Client: What is the target, and where does the binder sit?

Consultant: The target is a lysozyme, an enzyme that cuts bacterial cell walls. The site is a mixed surface of helices, loops and short strands.

Client: Here is the target sequence: MGILIMARKINSNGLKLIQEFEGLRLTAYADIGGIPTIGWGNTNSVTKTDVAKKKTITKVEAERLLKADVSTFEKTVDSLTKVPLNDNQFAALVSFSFNVGSAAFGKSTLLKLLNASDYKGAAAQFARWNKVNTKTVAGLTRRRAAERALFETVPAKNLLDEAPAKVCK

And the starting design, a 79-residue minibinder: MLELTMIQEPVERDPDGRRYILVRVYNADGEFLKAVRIPIEPGEDPEDAFVDHMKKHFSERQFQQAVREGRIRLEYLPQ

Modelled complex:
Amino acid sequence: MGILIMARKINSNGLKLIQEFEGLRLTAYADIGGIPTIGWGNTNSVTKTDVAKKKTITKVEAERLLKADVSTFEKTVDSLTKVPLNDNQFAALVSFSFNVGSAAFGKSTLLKLLNASDYKGAAAQFARWNKVNTKTVAGLTRRRAAERALFETVPAKNLLDEAPAKVCK
Amino acid sequence: MLELTMIQEPVERDPDGRRYILVRVYNADGEFLKAVRIPIEPGEDPEDAFVDHMKKHFSERQFQQAVREGRIRLEYLPQ
């Protein structure tokens, strides 16, 4: 049974990036439309009753919920990318897909350039995703810059590297 | 499918001269839910203020995806 069946997971750099930009609420609340929400934006593990009773979770549980929500995007990135990714590149793309959505990622020029082995061209595409309803938003500009920076950061070498293997691009 | 319509009114000033925008929120049936008053900091772009305020009510990805997918419709009243 090959390791290739196991879903690839985002590293801590990617998780921290998502957490930095998504915001954390430990007490259940309703958004403007009345949708129950908790943690880093989880809506599928919280109910209207939980909001009414002010259900509170720990940061550890909020992290568990976030990792569960992120798993869909890990699968999306893993399935759609056809070129090698180092752990930071994978994490940056998962963060990007988490924010913009799997469909948008799948249709993106970023993905097309990446799958043509144009890593620099793909990196440059993050900055284009900085708009809400056609208007540039400073917060998204900052978020895209952070994702690009992670994508371009070479992972630290494994201190216990036992084999002469190349680091993926 | 549409879940909310948010109608952003033009930038106004309060009696102290501070800028703000009023955003009226309606559900899919067109029923008024609430008005949100969003202060605009000196030198701040009104749309940045709007988006930053929405982070108090949605995670950023929920808001971004909802707008992109048409579940939140944003409209701007003319001056």
């Amino acid at each position: 049974m090959g390791i290739l069946i196991m879903a690839r997971k985002i590293n801590s750099n990617g998780l921290k990036l998502i957490q930095e930009f998504e915001g954390l609420r430990l007490t259940a609340y309703a958004d403007i439309g009345g949708i129950p929400t908790i943690g880093w934006g989880n809506t599928n593990s919280v109910t209207k009753t939980d909001v009414a009773k002010k259900k509170t979770i720990t940061k550890v549980e909020a992290e568990r919920l976030l990792k569960a929500d992120v798993s869909t995007f890990e699968k999306t990135v893993d399935s759609l990318t056809k070129v090698p990714l180092n752990d930071n590149q994978f994490a940056a793309l998962v963060s990007f897909s988490f924010n913009v959505g799997s469909a948008a990622f799948g249709k993106s020029t970023l993905l097309k350039l990446l799958n043509a082995s144009d890593y620099k061209g793909a990196a440059a595409q993050f900055a284009r995703w900085n708009k809400v309803n056609t208007k540039t938003v400073a917060g998204l500009t900052r978020r895209r810059a952070a994702e690009r920076a992670l994508f371009e950061t070479v992972p630290a070498k494994n201190l216990l590297d036992e084999a002469p293997a190349k680091v993926c691009k | 499918m549409l879940e909310l319509t948010m109608i952003q009114e033009p930038v106004e000033r309060d009696p102290d001269g501070r800028r703000y925008i009023l955003v009226r929120v309606y559900n899919a049936d067109g029923e008024f839910l609430k008005a949100v008053r969003i202060p605009i900091e000196p030198g701040e772009d009104p749309e940045d203020a709007f988006v930053d305020h929405m982070k108090k009510h949605f995670s950023e990805r929920q808001f971004q995806q909802a707008v992109r997918e048409g579940r939140i419709r944003l409209e701007y009243l003319p001056q």

How are its variants judged?

Consultant: Each candidate carries mutations made on the best design so far and is compared with it. Every structure and every effect on binding comes from computation, not experiment.

Client: Does L4M/K56D compromise recognition of the target?

Consultant: Yes, predicted recognition is severely compromised. Binder Leu4 originally rests on target Gly33, and the backbone of binder Lys56 hydrogen-bonds to target Arg25. The candidate has no reliable placement on the target, and neither mutation can be blamed alone.

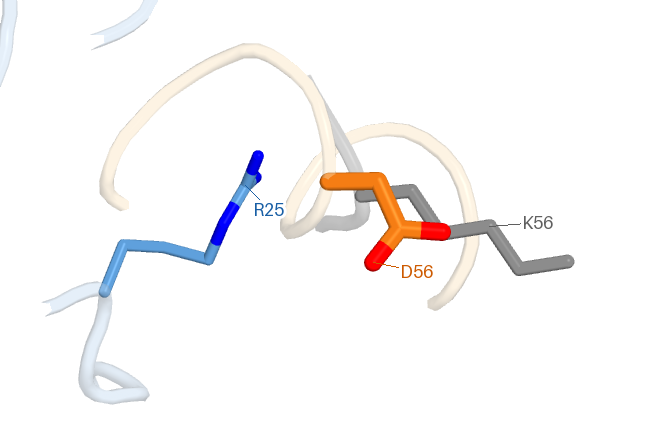
K56D beside target Arg25, with the old side chain gray, the new one orange and target residues blue. Each close-up shows one of several predicted models, with close polar atoms joined by dashes; the discussion ignores those that don't recur across predictions.

Client: True or false: E60P strengthens binding.

Consultant: False; predicted binding gets much weaker. Glu60, in the binder's second helix, touches target Glu22 and hydrogen-bonds to it through the backbone. Proline lacks an amide hydrogen and restricts the backbone, which may matter in this design, but the bound arrangement is too uncertain to tell.

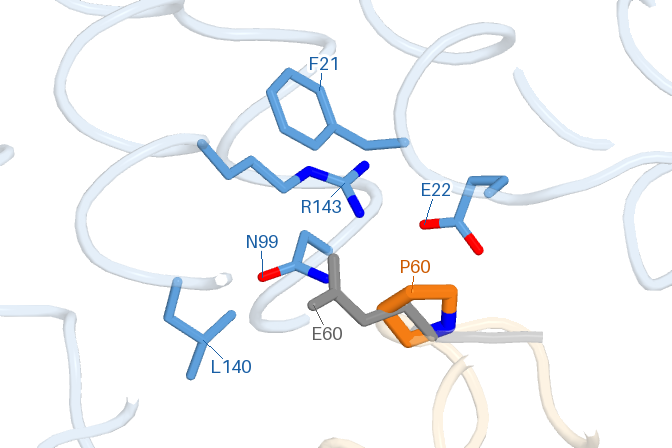
E60P laid onto the earlier design's pose, with target Glu22, Asn99, Leu140 and Arg143.

Client: Predict the outcome of Q62A on complex formation.

Consultant: It is predicted to be strongly disfavoured. Gln62, also in the binder's second helix, lies against target Gly41. Alanine probably cannot reach that loop, and no dependable complex emerges.

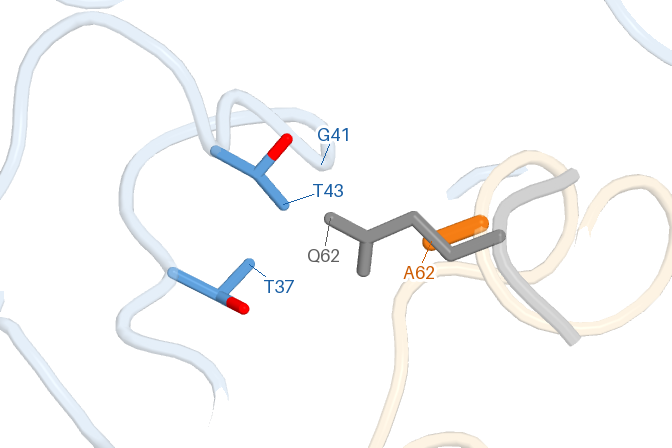
Q62A with target Thr37, Gly41 and Thr43.

Client: How does Y76L alter the interaction?

Consultant: The modelled interaction is diminished. Tyr76, on the binder's fifth strand, leans on target Lys135. A flat ring may support lysine's long side chain better than leucine does, though the candidate's position is unresolved.

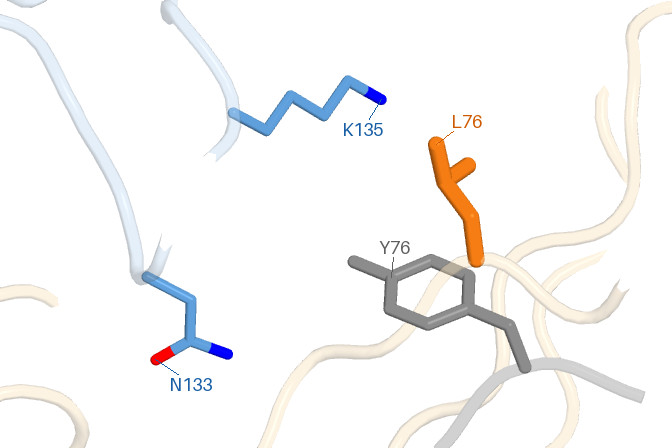
Y76L with target Asn133 and Lys135.

Client: True or false: V25R/Q62D would outperform the best design so far.

Consultant: False, it is expected to underperform badly, with no convincing fit. Val25, on the binder's third strand, normally meets target Ile32. A long, charged arginine seems ill suited to that hydrophobic contact, but the pair also replaces the binder glutamine beside target Gly41, so either could be responsible.

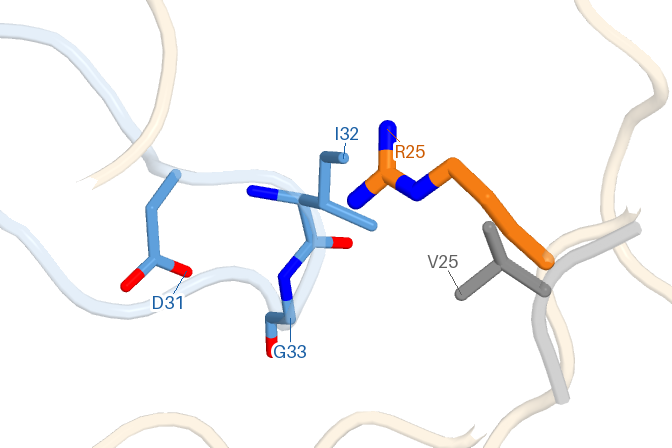
V25R laid onto the earlier design's pose, with target Asp31, Ile32 and Gly33.

Client: Give me a call on Q64L: keep, cut, or indifferent?

Consultant: Keep; predicted binding improves, making this the best design so far. In the binder's second helix, Gln64 touches only target Leu140, whereas leucine also reaches target Asn99 and Val100. A nonpolar side chain plausibly fits better between valine and leucine. Nearby, binder Glu60 gains contact with target Leu140 and a hydrogen bond to target Asn99, whose backbone now bonds to binder Gln65.

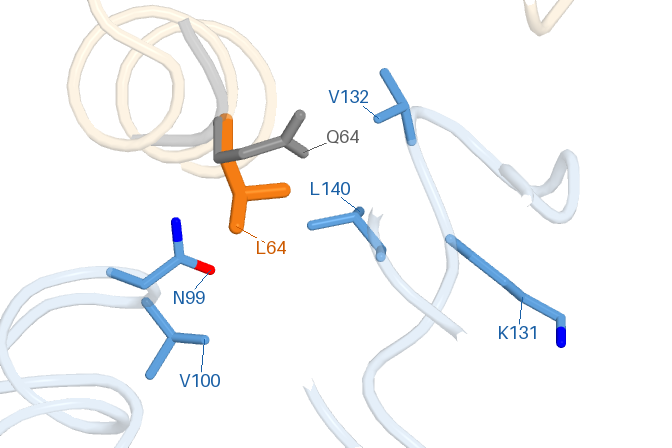
Q64L with target Asn99, Val100 and Leu140.

Client: Does R61G compromise recognition?

Consultant: Yes, computed recognition suffers greatly. Binder Arg61 lies against target Glu22, Phe98 and Asn99, with a backbone hydrogen bond to that glutamate. Glycine removes the side chain and may loosen the helix, either of which could explain why no clear binding mode remains.

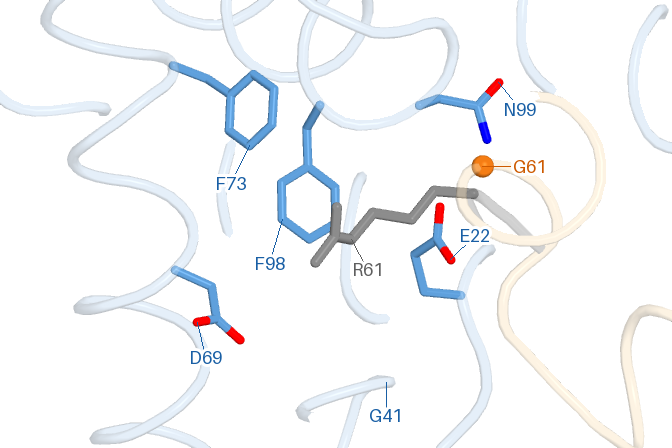
R61G laid onto the earlier design's pose, with target Glu22, Phe98 and Asn99.

Client: True or false: E47D strengthens binding.

Consultant: True, predicted binding improves, and Asp47 joins Leu64 in the best design so far. This residue in the binder's first helix touches target Lys135 before and after. The shorter side chain keeps a negative charge near the lysine, but the contacts do not explain the gain.

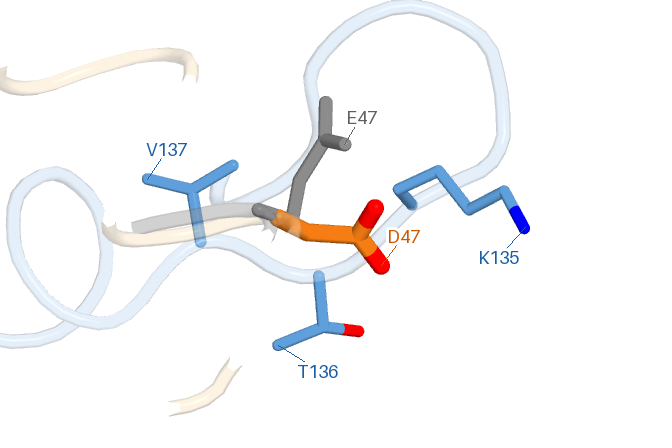
E47D with target Lys135, Thr136 and Val137.

Client: What is the prediction for complex formation with E60M/Q65H?

Consultant: It is predicted to be disfavoured. Binder Glu60 sits near the like-charged target Glu22, but also hydrogen-bonds to target Asn99 and forms a salt bridge with target Arg143. Methionine gives these up and only grazes the glutamate. Binder His65 keeps glutamine's bonds to the backbone of target Phe98 and Asn99, adds one to target Gly101 and reaches target Phe73. The losses may outweigh the gains, though contacts shift elsewhere too and neither mutation is isolated.

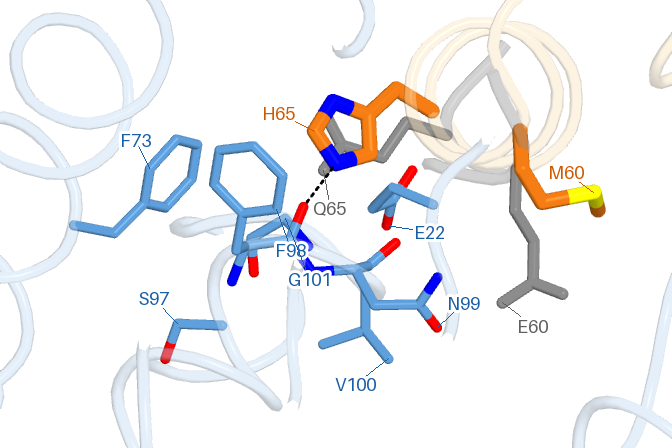
Q65H and E60M with target Glu22, Phe73, Phe98, Asn99 and Gly101.

Client: State how K34W/V67S alters the interaction.

Consultant: The computed interaction is sharply diminished. Lys34, on the binder's fourth strand, only brushes target Ile32, while Val67 in its second helix meets target Val132 and Asn133. Tryptophan may crowd the first spot, or serine may weaken hydrophobic packing at the second. Without a trustworthy complex, both remain guesses.

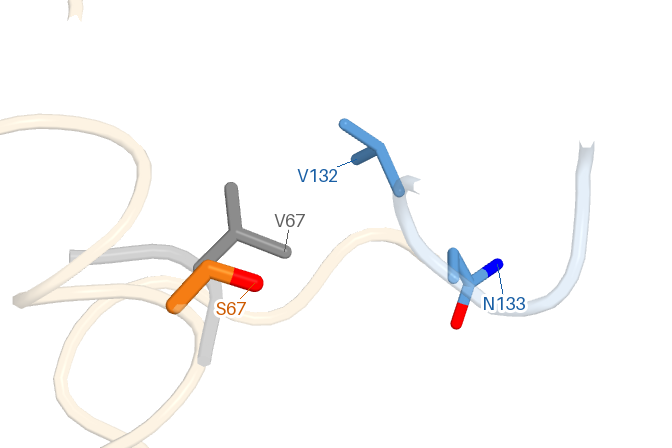
V67S with target Val132 and Asn133.

Client: True or false: E60P/L74I would outperform the best design so far.

Consultant: True, it is predicted to do so, and both mutations carry forward. On the binder's fifth strand, Leu74 hardly reaches target Val132 and Asn133. Isoleucine settles against that asparagine and makes a backbone hydrogen bond to it, and binder Tyr76 bonds to it too. Binder Pro60 rests on target Glu22, shedding both glutamate's charge repulsion and its polar bonds, while binder Met54, Lys56 and Gln62 lose contacts.

E60P alone fares very poorly in the starting design, so its effect may depend on binder Leu64 or Asp47, or L74I may compensate for it.

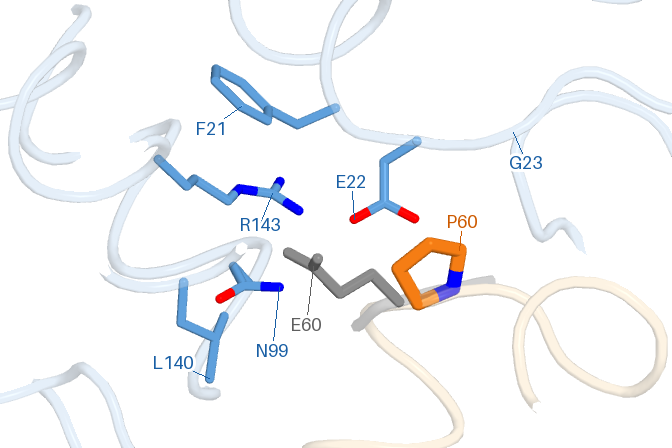
E60P with target Glu22, Asn99, Leu140 and Arg143.

Client: Keep, cut, or indifferent on F58R?

Consultant: Cut; predicted binding worsens greatly. Phe58, in a binder loop, covers target Asp31 and Ile32. Arginine forms a salt bridge with the aspartate but leaves the isoleucine. Although other binder residues gain contacts, aromatic packing appears to be worth more here than the added charge pair.

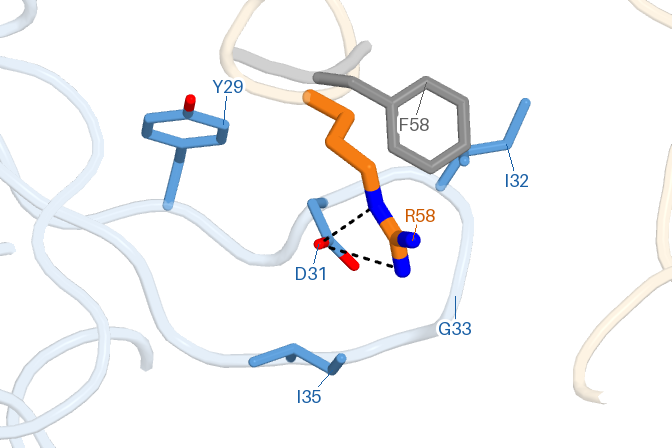
F58R with target Tyr29, Asp31 and Ile32.

Client: Does L4N/R68Y compromise recognition?

Consultant: Yes, modelled recognition is badly compromised, with no settled placement. Leu4, on the binder's first strand, contacts target Ile32 and Gly33, and Arg68 in its second helix lies against target Trp129. Asparagine may be too polar for the former patch, and tyrosine may not reproduce arginine's fit against tryptophan. Their effects cannot be separated.

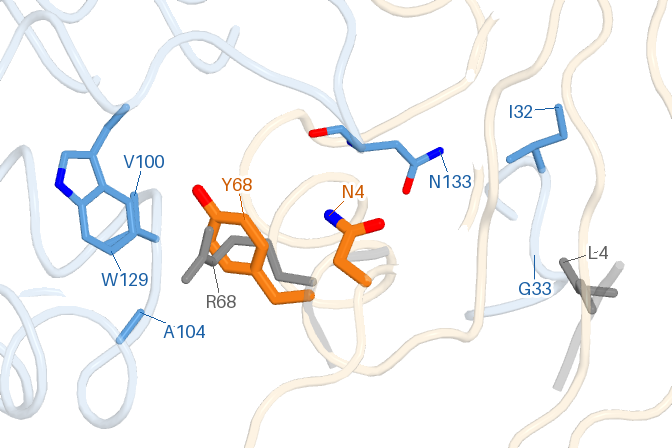
R68Y and L4N with target Ile32, Gly33 and Trp129.

Client: True or false: R61M strengthens binding.

Consultant: False; binding is expected to get much weaker. Methionine loses arginine's contacts with target Glu22 and only skims target Phe98 and Asn99. Binder Gln62 and Gln65 also lose hydrogen bonds to the backbone of target Gly41 and Asn99, respectively, suggesting that position 61 helps seat the whole helix.

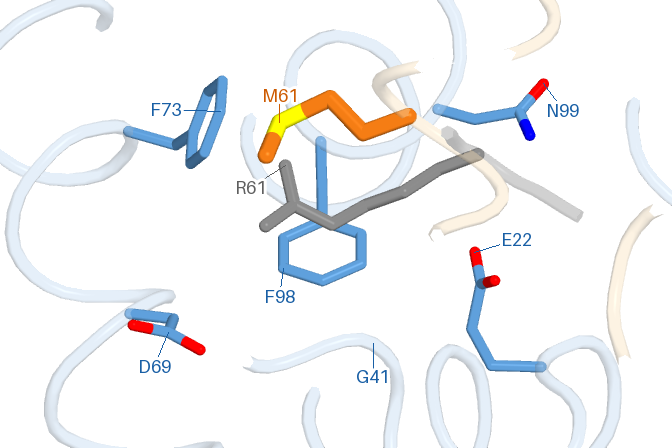
R61M with target Glu22, Gly41, Phe98 and Asn99.

Client: Predict the outcome of V51M/R61H on complex formation.

Consultant: It is predicted to be favoured, and this becomes the best design so far. Binder His61 keeps the backbone hydrogen bond to target Glu22, adds one from its side chain, and touches target Gly41 and Phe98. In the binder's first helix, Met51 retains valine's contact with target Val137 but not Val132. Binder Gln65 loses its bond to target Asn99. This pair alone cannot show which mutation helps.

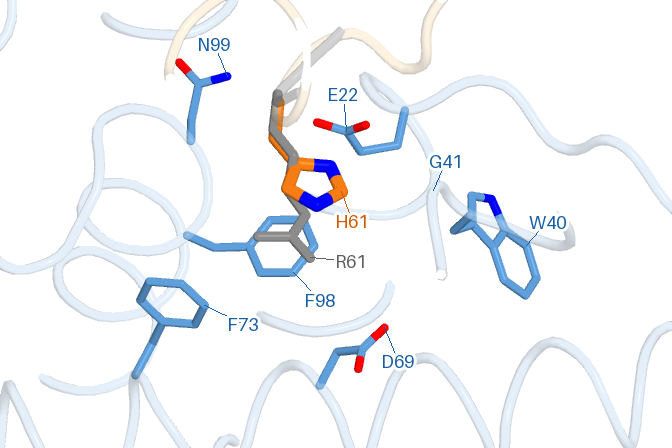
R61H with target Glu22, Gly41 and Phe98.

Client: How does H61R alter the interaction?

Consultant: The predicted interaction is diminished. Arginine keeps the backbone bond to target Glu22 and still touches target Phe98, but lacks histidine's side-chain bond and its packing against target Glu22 and Gly41. Because binder Met51 stays, this isolates histidine as the preferred residue here, probably because its compact ring both fits and hydrogen-bonds.

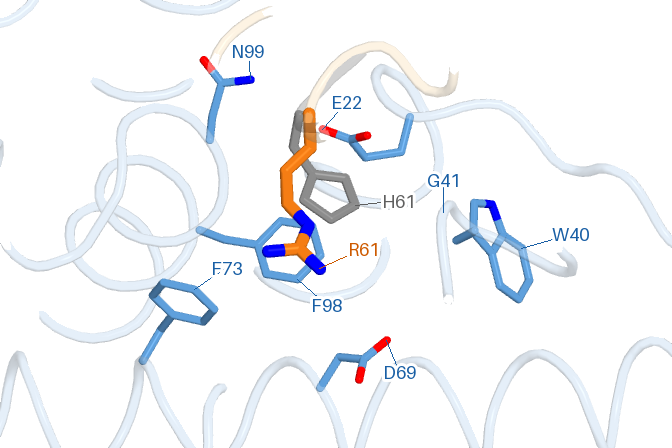
H61R with target Glu22, Gly41 and Phe98.

Client: True or false: L4I/D48L would outperform the best design so far.

Consultant: False, it is predicted to fall far short, with no credible bound arrangement. Asp48, in the binder's first helix, hydrogen-bonds to the backbone of target Ala138, which leucine's side chain cannot do. That is a plausible cost, but isoleucine also changes the binder's shape beside target Gly33.

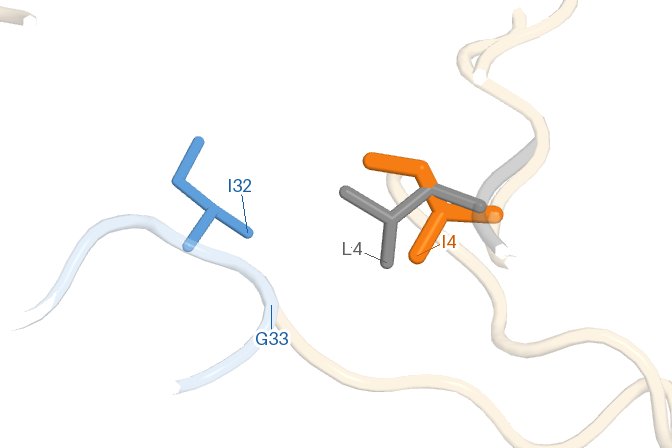
L4I laid onto the earlier design's pose, with target Ile32 and Gly33.

Client: Your call on H61E/Q65L: keep, cut, or indifferent?

Consultant: Cut; computed binding is far worse. Replacing binder His61 with glutamate would put a negative charge beside target Glu22, and leucine cannot make binder Gln65's hydrogen bond to the backbone of target Phe98. Both are inferences, as the candidate cannot be placed reliably.

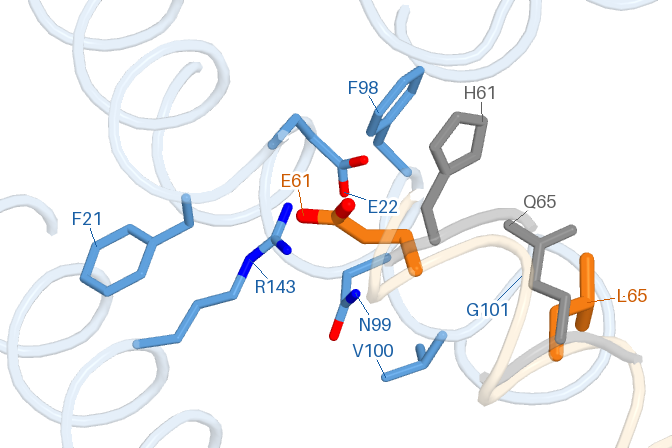
H61E and Q65L laid onto the earlier design's pose, with target Glu22, Phe98, Val100 and Gly101.

Client: Which design ranks best overall?

Consultant: The one carrying E47D/V51M/E60P/R61H/Q64L/L74I. It is predicted to bind far better than the start, with a confidently modelled interface.

Its sequence is: MLELTMIQEPVERDPDGRRYILVRVYNADGEFLKAVRIPIEPGEDPDDAFMDHMKKHFSPHQFLQAVREGRIRIEYLPQ

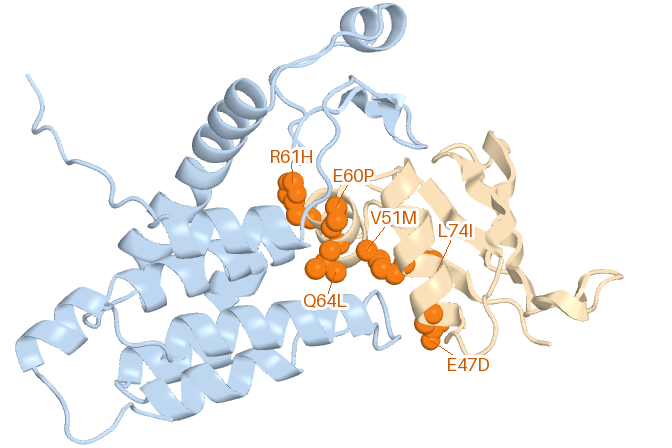
The whole final complex, target pale blue and binder pale orange, with side chains that differ from the start as orange spheres.

Client: So what does this target want from a binder?

Consultant: The predictions favour a second helix that mixes polar and nonpolar contacts. Binder His61 bonds to target Glu22, while binder Gln62 and Gln65 bond to the target backbone at Gly41 and Phe98. Binder Leu64 supplies hydrophobic contact with target Val100 and Leu140, binder Val67 meets target Val132, and binder Arg68 lies on target Trp129.

Around that helix, they favour covering target Ile32 with nonpolar binder residues such as Phe58 and Val25, short acids at binder positions 47 and 48 beside target Lys135 and Ala138, and binder Ile74 and Tyr76 bonding to target Asn133. Binder Met51, Pro60 and Ile74 are supported only as parts of pairs.

They argue against glycine or methionine at binder position 61, trimming Gln62 to alanine, and giving up the binder's aromatic rings at 58 and 76, even when the replacement at 58 offers a salt bridge.